# Substitutions in a nanobody against DNA damage-inducible protein I

The target was DNA damage-inducible protein I, a small protein of the bacterial SOS response.

Target sequence: MFVELIYDKRNFAGLPGARETILNELTKRMQRIFPEAEVRVKPMMTLPAINTDASKHEKELISRTVQEMFEEADMWLTEE

Starting nanobody (VHH): QVQLQESGGGLVQAGGSLRLSCAASGFTVSGKTMGWYRQAPGKEREFVAWIFGPGGTSYADSVKGRFTISRDNAKNTVYLQMNSLKPEDTAVYYCARIRVTLYGLIPYWGQGTQVTVSS

A model of the two together, with the target as the first chain:
Amino acid sequence: MFVELIYDKRNFAGLPGARETILNELTKRMQRIFPEAEVRVKPMMTLPAINTDASKHEKELISRTVQEMFEEADMWLTEE
Amino acid sequence: QVQLQESGGGLVQAGGSLRLSCAASGFTVSGKTMGWYRQAPGKEREFVAWIFGPGGTSYADSVKGRFTISRDNAKNTVYLQMNSLKPEDTAVYYCARIRVTLYGLIPYWGQGTQVTVSS
């Protein structure tokens, strides 16, 4: 299983190291529910998206996990 | 009602220091991502410093080693200590509550305070 989060890099222009910070937190959260998941983060100039080979039900769980992650951003955003 | 009120701006000679304050009302600054931005005439507003919920900080390269962001939870206030000021630091300084979402940064801005650094 792979999970790739695409995010619009223009939305994070004020946050140095955003890619690495997001990748670290997403990896922690994904591995709690899918221990074997390969997690990728891809900054682009496009609308956010989740690319995955997961089933429809699994993708719904992934999407909720990403939503919860960003609702809690104050908790995991740190320097670098 | 969420409000951010900056103070502490003014005129200072190059090499001098100022401390900006940002008093928050309508929410608590503890555990929140807060920041300072600045805007010089004719330029876009630019990032200066963030303080994150857990207490870590991030700075623009142009101010690293000279500016320090901090927070006093008892006073519900965020500070920007500015040392070794340069004429290039002249700008309106804005305090902000920064919500980070998958769809972008959602800032809530203060009113701004003018900082003028004379040579």

Residues are numbered sequentially along each chain, not by an antibody scheme. The site on the target combined helical residues (N11, F12 and much of V66 to W76), strand residues (L5, A49, I50) and loop residues (G14, L15, P48, L77 to E79). All structures and binding effects described here were computed, and none was measured.

In the starting model, the binder's CDR1 hydrogen-bonded to target D74, and CDR2 lay against target L15, M75 and L77 to E79. CDR3 reached target L5, N11, F12, P48, F70 and L77, and its R97 formed a salt bridge with target D74. Each variant was built on, and compared with, the best design so far, called the incumbent.

## K32G

K32, in CDR1, only grazed target D74. Predicted binding deteriorated sharply after its replacement by glycine, and the starting design stayed the incumbent.

No reliable bound structure emerged. So faint a contact does not explain the loss, although glycine may have made the loop too flexible.

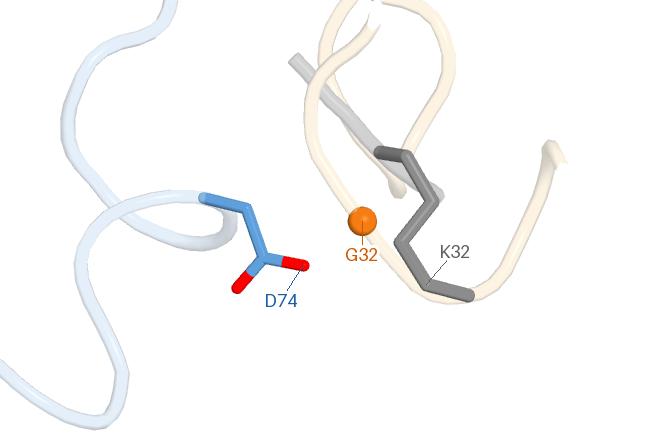
K32G beside target D74, with the old side chain gray, the new one orange and target residues blue, as in every close-up. The close-ups each come from a single predicted structure, whose polar contacts are dashed; only those that persist from model to model count as bonds in the text.

## L102F

L102, in CDR3, rested on target L5, P48 and F70. With phenylalanine there, engagement with the target likely intensified, and L102F was carried forward.

The ring kept those contacts and added target A49, I50 and V66, while binder framework residue F47 picked up target G14. This hydrophobic patch between strand and helix apparently had more room than leucine could fill.

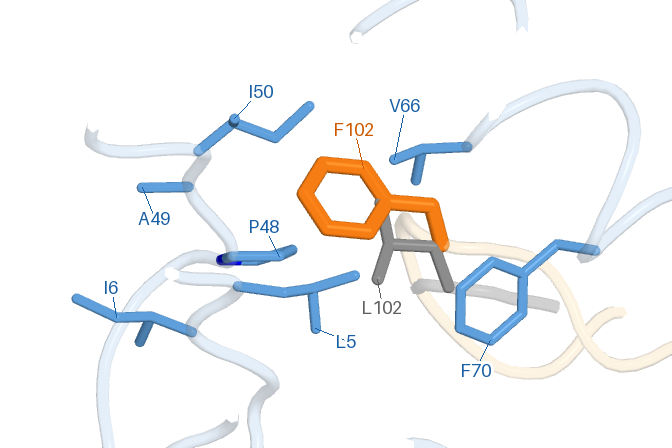
L102F among target L5, P48, A49, I50, V66 and F70.

## F52I/P54R

In the incumbent's CDR2, F52 lay against target L15, L77 and T78, and P54 against target T78. As a result of the two substitutions, predicted affinity decreased greatly, and neither was kept.

The variant could not be placed on the target with confidence. Isoleucine branches next to the backbone and may have fitted poorly, or arginine may have been unsuited to a partly hydrophobic surface.

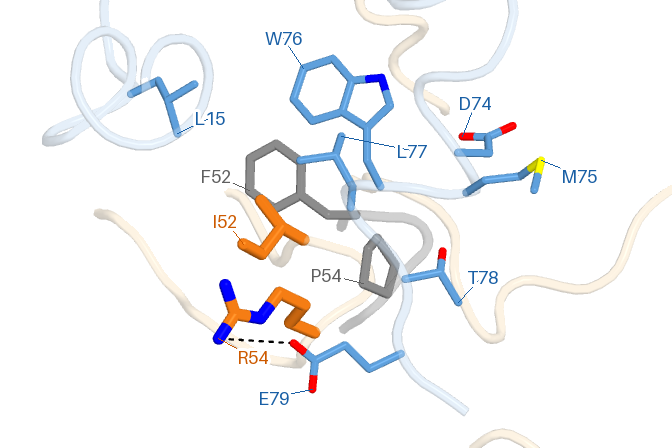
F52I/P54R with target L15 and D74 to E79.

## V100W

V100, in CDR3, touched target F12, F70 and L77. In the tryptophan variant, modelled binding was diminished, so the L102F design remained the incumbent.

W100 still met target F12 and L77 but exchanged F70 for A73. In this setting, the added bulk seems to have shifted the packing without improving it.

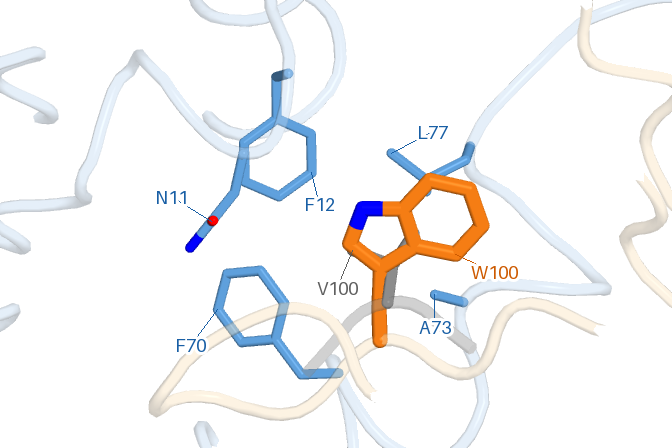
V100W with target N11, F12, F70, A73 and L77.

## T33S/F52L

T33, in CDR1, hydrogen-bonded to target D74 through both backbone and side chain, while binder F52 covered target L15, L77 and T78. Computed binding deteriorated severely after the double substitution, which was discarded.

There was no dependable model of the complex. Serine keeps threonine's hydroxyl but lacks the methyl group that may help orient it, though its effect could not be separated from that of F52L.

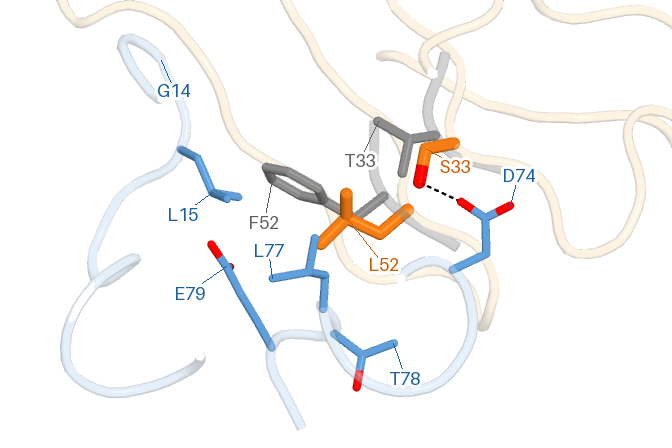
T33S/F52L with target G14, L15, D74 and L77 to E79.

## P54L/V100W

This variant replaced binder P54, which touched target T78, and again replaced V100, which touched target F12, F70 and L77. Its engagement likely intensified, and both substitutions joined L102F in the incumbent.

L54 kept target T78 and extended to M75 and W76. W100 met target F12, A73 and L77 as before, and binder W50 gained target G14. Because V100W alone had been unfavorable, the gain pointed to P54L, by itself or in cooperation with the tryptophan. Leucine plausibly reached hydrophobic surface that the compact proline ring covered poorly.

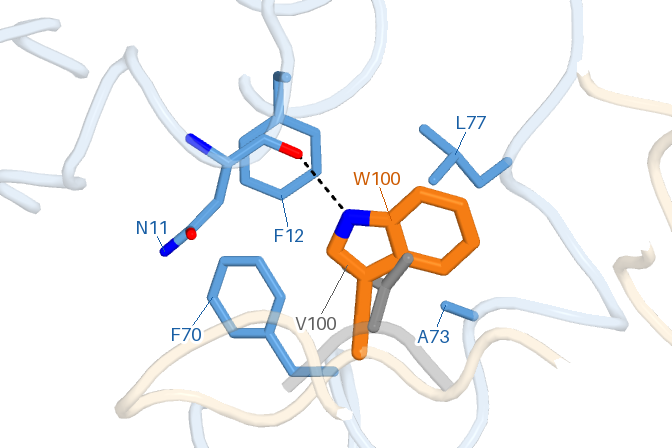
V100W, from the P54L/V100W variant, with target N11, F12, F70, A73 and L77.

## F52L/Y103L

Binder F52 still lay on target L15, L77 and T78, whereas Y103, in CDR3, only brushed target N11 and P48. With leucine at both positions, predicted affinity increased, and this variant became the incumbent.

L52 contacted target T78 and E79, binder W50 took up target L15, and L103 remained peripheral. Binder L54 and G56 lost their contacts with target T78, and R97 lost its salt bridge to target D74. These exchanges do not readily explain the gain, and neither substitution can be credited alone. The acceptance of L52 did suggest that T33S had been the earlier liability, although the background differed.

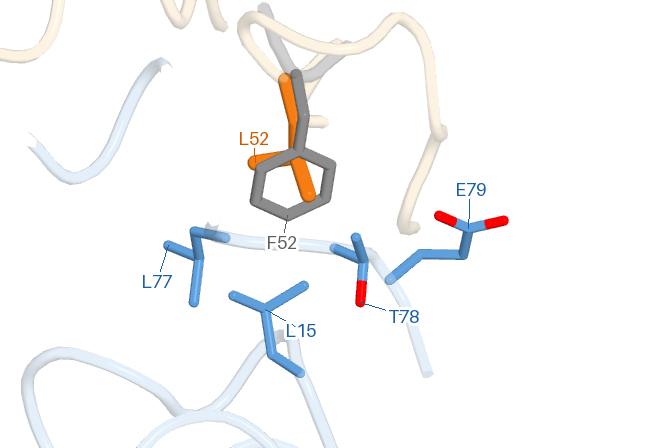
F52L with target L15, L77, T78 and E79.

## L52V/T101V

Binder L52 leaned on target T78 and E79, and T101, in CDR3, made marginal contact with target F70 and E71. In the double valine variant, expected binding was greatly diminished, and the incumbent stood.

No convincing pose was found. Valine may have been too short or awkwardly branched at position 52, or the hydroxyl of T101 may have helped shape CDR3.

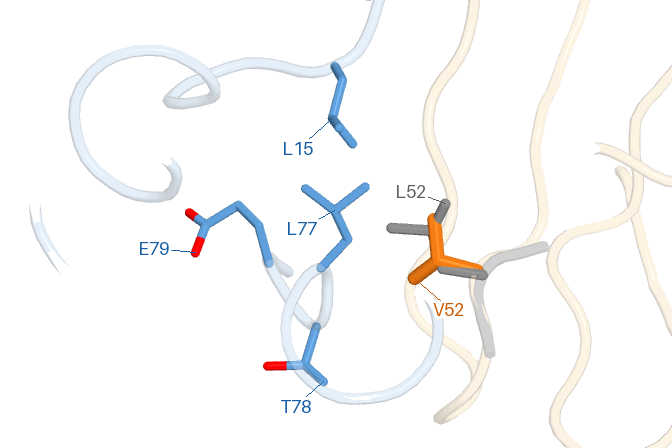
L52V with target L15, L77, T78 and E79.

## S58Y

S58, in CDR2, hydrogen-bonded to the backbone of target G14. Modelled binding deteriorated after the change to tyrosine, so serine stayed.

Y58 lay against target G14 and L15 without the hydrogen bond, and binder F47 and W50 both lost target G14. The large ring probably crowded out its neighbors, a cost that a new backbone hydrogen bond from binder L103 to target N11 did not appear to repay.

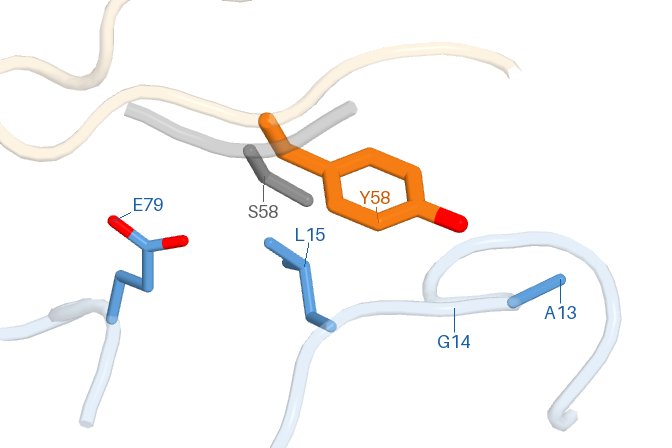
S58Y with target A13, G14, L15 and E79.

## S58N

The same serine, bonded to the backbone of target G14, was next changed to asparagine. Engagement likely faded, and the incumbent was unchanged.

N58 preserved the hydrogen bond and pressed against target G14 and L15, while binder L52 traded target E79 for L77. Once again, binder F47 and W50 lost target G14. That shared loss suggested that small size mattered at position 58, even when the hydrogen bond survived.

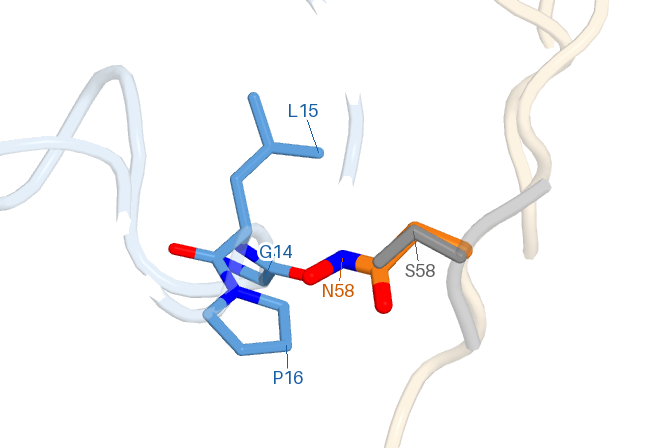
S58N with target G14, L15 and P16.

## K32R/F102V

Binder K32 scarcely reached target D74, whereas F102 sat among target L5, P48, A49, I50, V66, Q67 and F70. As a result of these substitutions, computed affinity decreased steeply, and the pair was dropped.

R32 remained as marginal as lysine, while V102 retained only target V66 and F70. Binder L103 gained a backbone hydrogen bond to target N11 and contact with P48. The uncovered hydrophobic patch was the likelier cause, though this pair alone could not establish it.

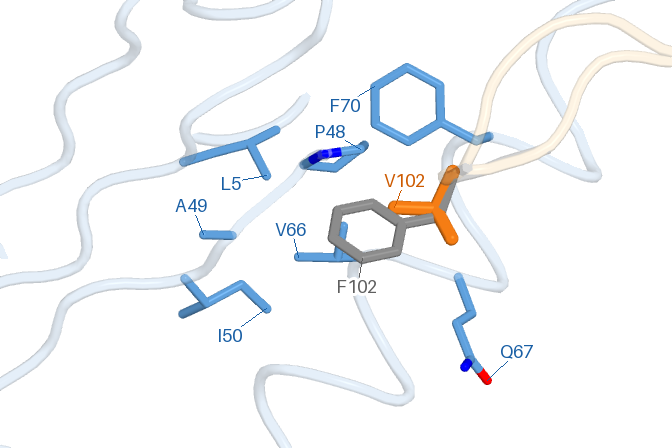
F102V, from the K32R/F102V variant, with target L5, P48 to I50, V66, Q67 and F70.

## T101V/G104Y

Both CDR3 residues lay at the fringe of the interface, T101 near target F70 and E71, and G104 near target N11. Predicted binding was much diminished in this variant, which was not retained.

V101 had no lasting contact, and Y104 settled on target P48. Binder F102 lost target L5 and P48, and binder W50 lost target G14. Gains included the salt bridge from binder R97 to target D74 and a hydrogen bond from W100 to the backbone of target N11. Tyrosine may have competed with F102 for space, but T101V, now present in two poor variants, was also suspect.

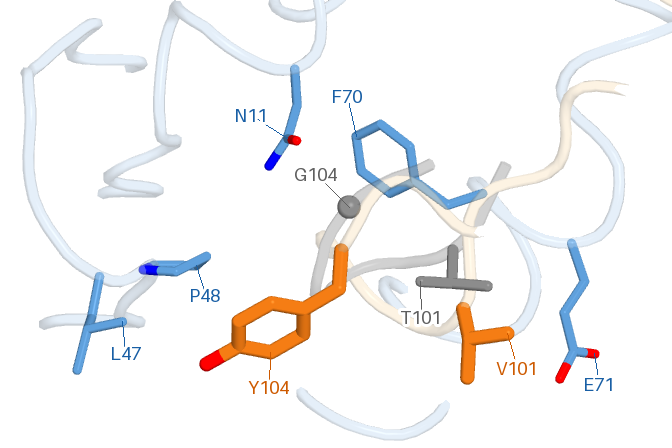
T101V/G104Y with target N11, L47, P48, F70 and E71.

## G56A/L105G

G56, in CDR2, lightly touched target E79, and L105, in CDR3, rested against target N11. Expected binding deteriorated markedly after these substitutions, and the incumbent was kept.

A56 contacted target E79, which binder L52 gave up while gaining target L15. G105 made no steady contact, and binder F47 and W50 lost target G14, although W100 gained a hydrogen bond to target D74. Removing the leucine may have loosened CDR3, and the added methyl group may have displaced CDR2.

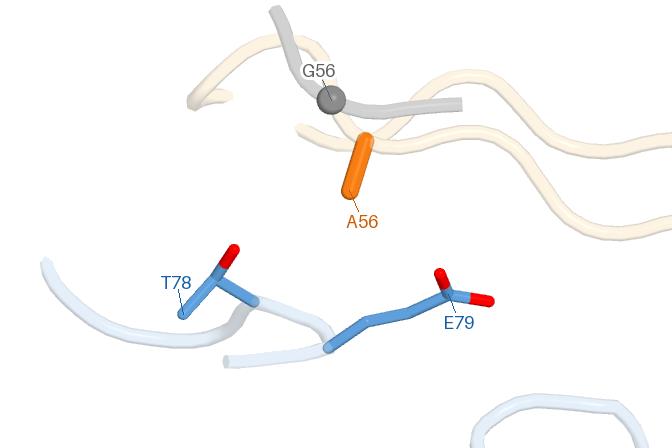
G56A with target T78 and E79.

## T33A/G55S

Binder T33 supplied hydrogen bonds to target D74, while G55, in CDR2, had no persistent target contact. The variant's engagement likely faded drastically, and it was set aside.

Its bound position could not be modelled reliably. Alanine cannot make threonine's side-chain hydrogen bond, which offered one explanation. Serine could also have strained a turn that relied on glycine's backbone freedom.

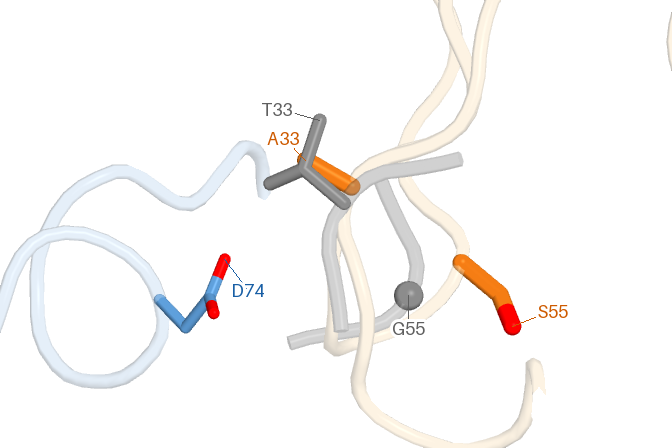
T33A/G55S with target D74.

## F102H

Binder F102 spanned the target from L5 and P48 to I50 on one side to helical V66, Q67 and F70 on the other. With histidine in its place, predicted affinity decreased, and phenylalanine stayed.

H102 held only the helical contacts. A smaller, more polar ring was presumably a poorer match for the hydrophobic strand side of the patch.

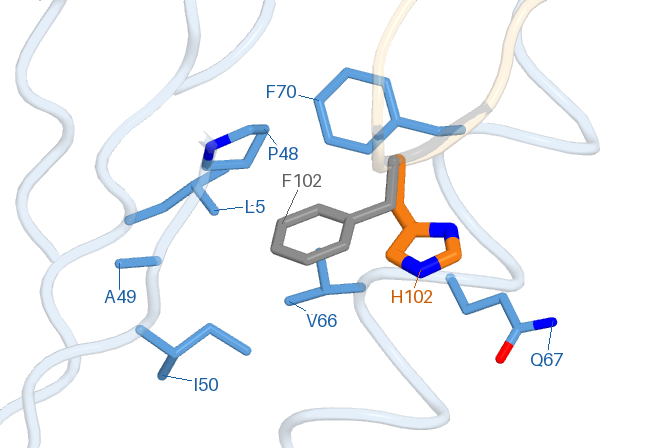
F102H with target L5, P48 to I50, V66, Q67 and F70.

## F102V

Valine next replaced F102 as a single substitution, at the same patch between the target's strands and helix. Computed binding was greatly diminished, leaving the incumbent in place.

V102 reached only target V66 and F70, although binder L103 gained target P48. F102V was thus sufficient for a large predicted loss without K32R. Its greater cost relative to histidine suggested that reach and ring shape mattered here, beyond hydrophobicity alone.

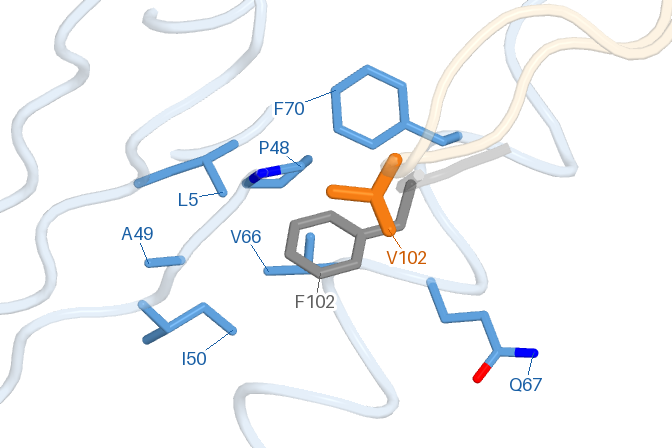
F102V with target L5, P48 to I50, V66, Q67 and F70.

## L54K/F102I

Binder L54 lay on target M75 and W76, and F102 filled the patch around target I50 and F70. Predicted binding deteriorated sharply after both were replaced, and neither substitution was adopted.

No trustworthy complex was obtained. Lysine put a charge where leucine had met hydrophobic surface, and isoleucine probably shared some of valine's lack of reach. Either could have contributed.

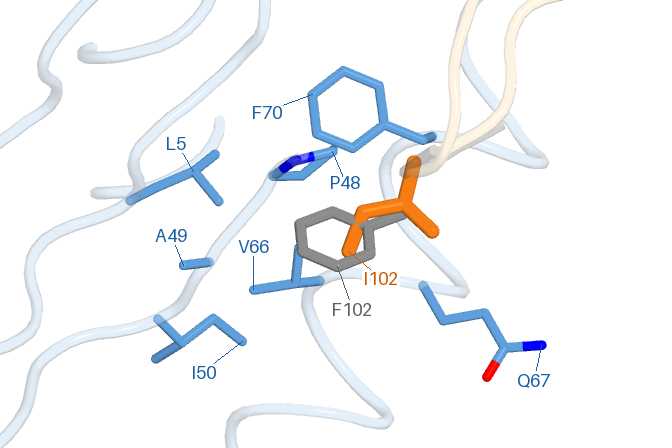
F102I with target L5, P48 to I50, V66, Q67 and F70.

## The final design and what the target favors

The best design was the incumbent established by F52L/Y103L. It carried F52L/P54L/V100W/L102F/Y103L, had a confidently modelled interface, and was predicted to bind far better than the start.

Final sequence: QVQLQESGGGLVQAGGSLRLSCAASGFTVSGKTMGWYRQAPGKEREFVAWILGLGGTSYADSVKGRFTISRDNAKNTVYLQMNSLKPEDTAVYYCARIRWTFLGLIPYWGQGTQVTVSS

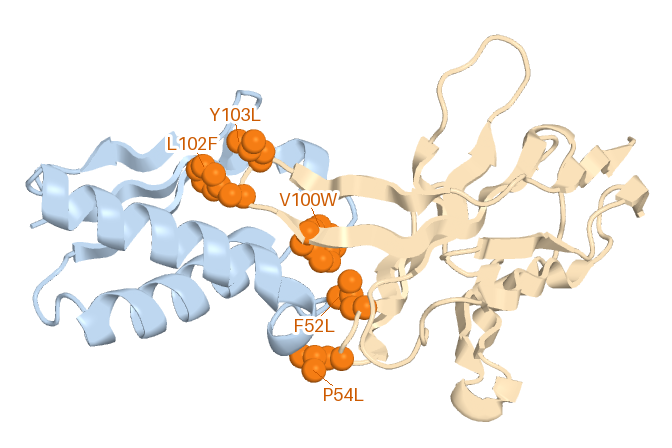
The final complex, with the target pale blue, the binder pale orange and side chains that differ from the start as orange spheres.

The predictions most clearly favored a large, nonpolar aromatic ring at binder position 102, bridging the target's strands and helix. Phenylalanine outperformed leucine, histidine and valine. They also favored leucine at 54, against target M75 and W76, and a small serine at 58, which bonded to the backbone of target G14 and seemed to leave room for binder F47 and W50.

Other preferences were less certain. Binder W100, on target F12, A73 and L77, was accepted only alongside P54L, and binder L52, on target T78 and E79, only alongside Y103L. The final interface also included hydrogen bonds from binder T33 to target D74, a salt bridge from R99 to target E71, and L105 against target N11.

The predictions argued against shrinking position 102, enlarging 58 or placing glycine at 32. From paired substitutions only, they also cautioned against replacing binder T33, T101 or L105, placing isoleucine or valine at 52 or a positive charge at 54, and adding side chains to the loop glycines at 55, 56 and 104.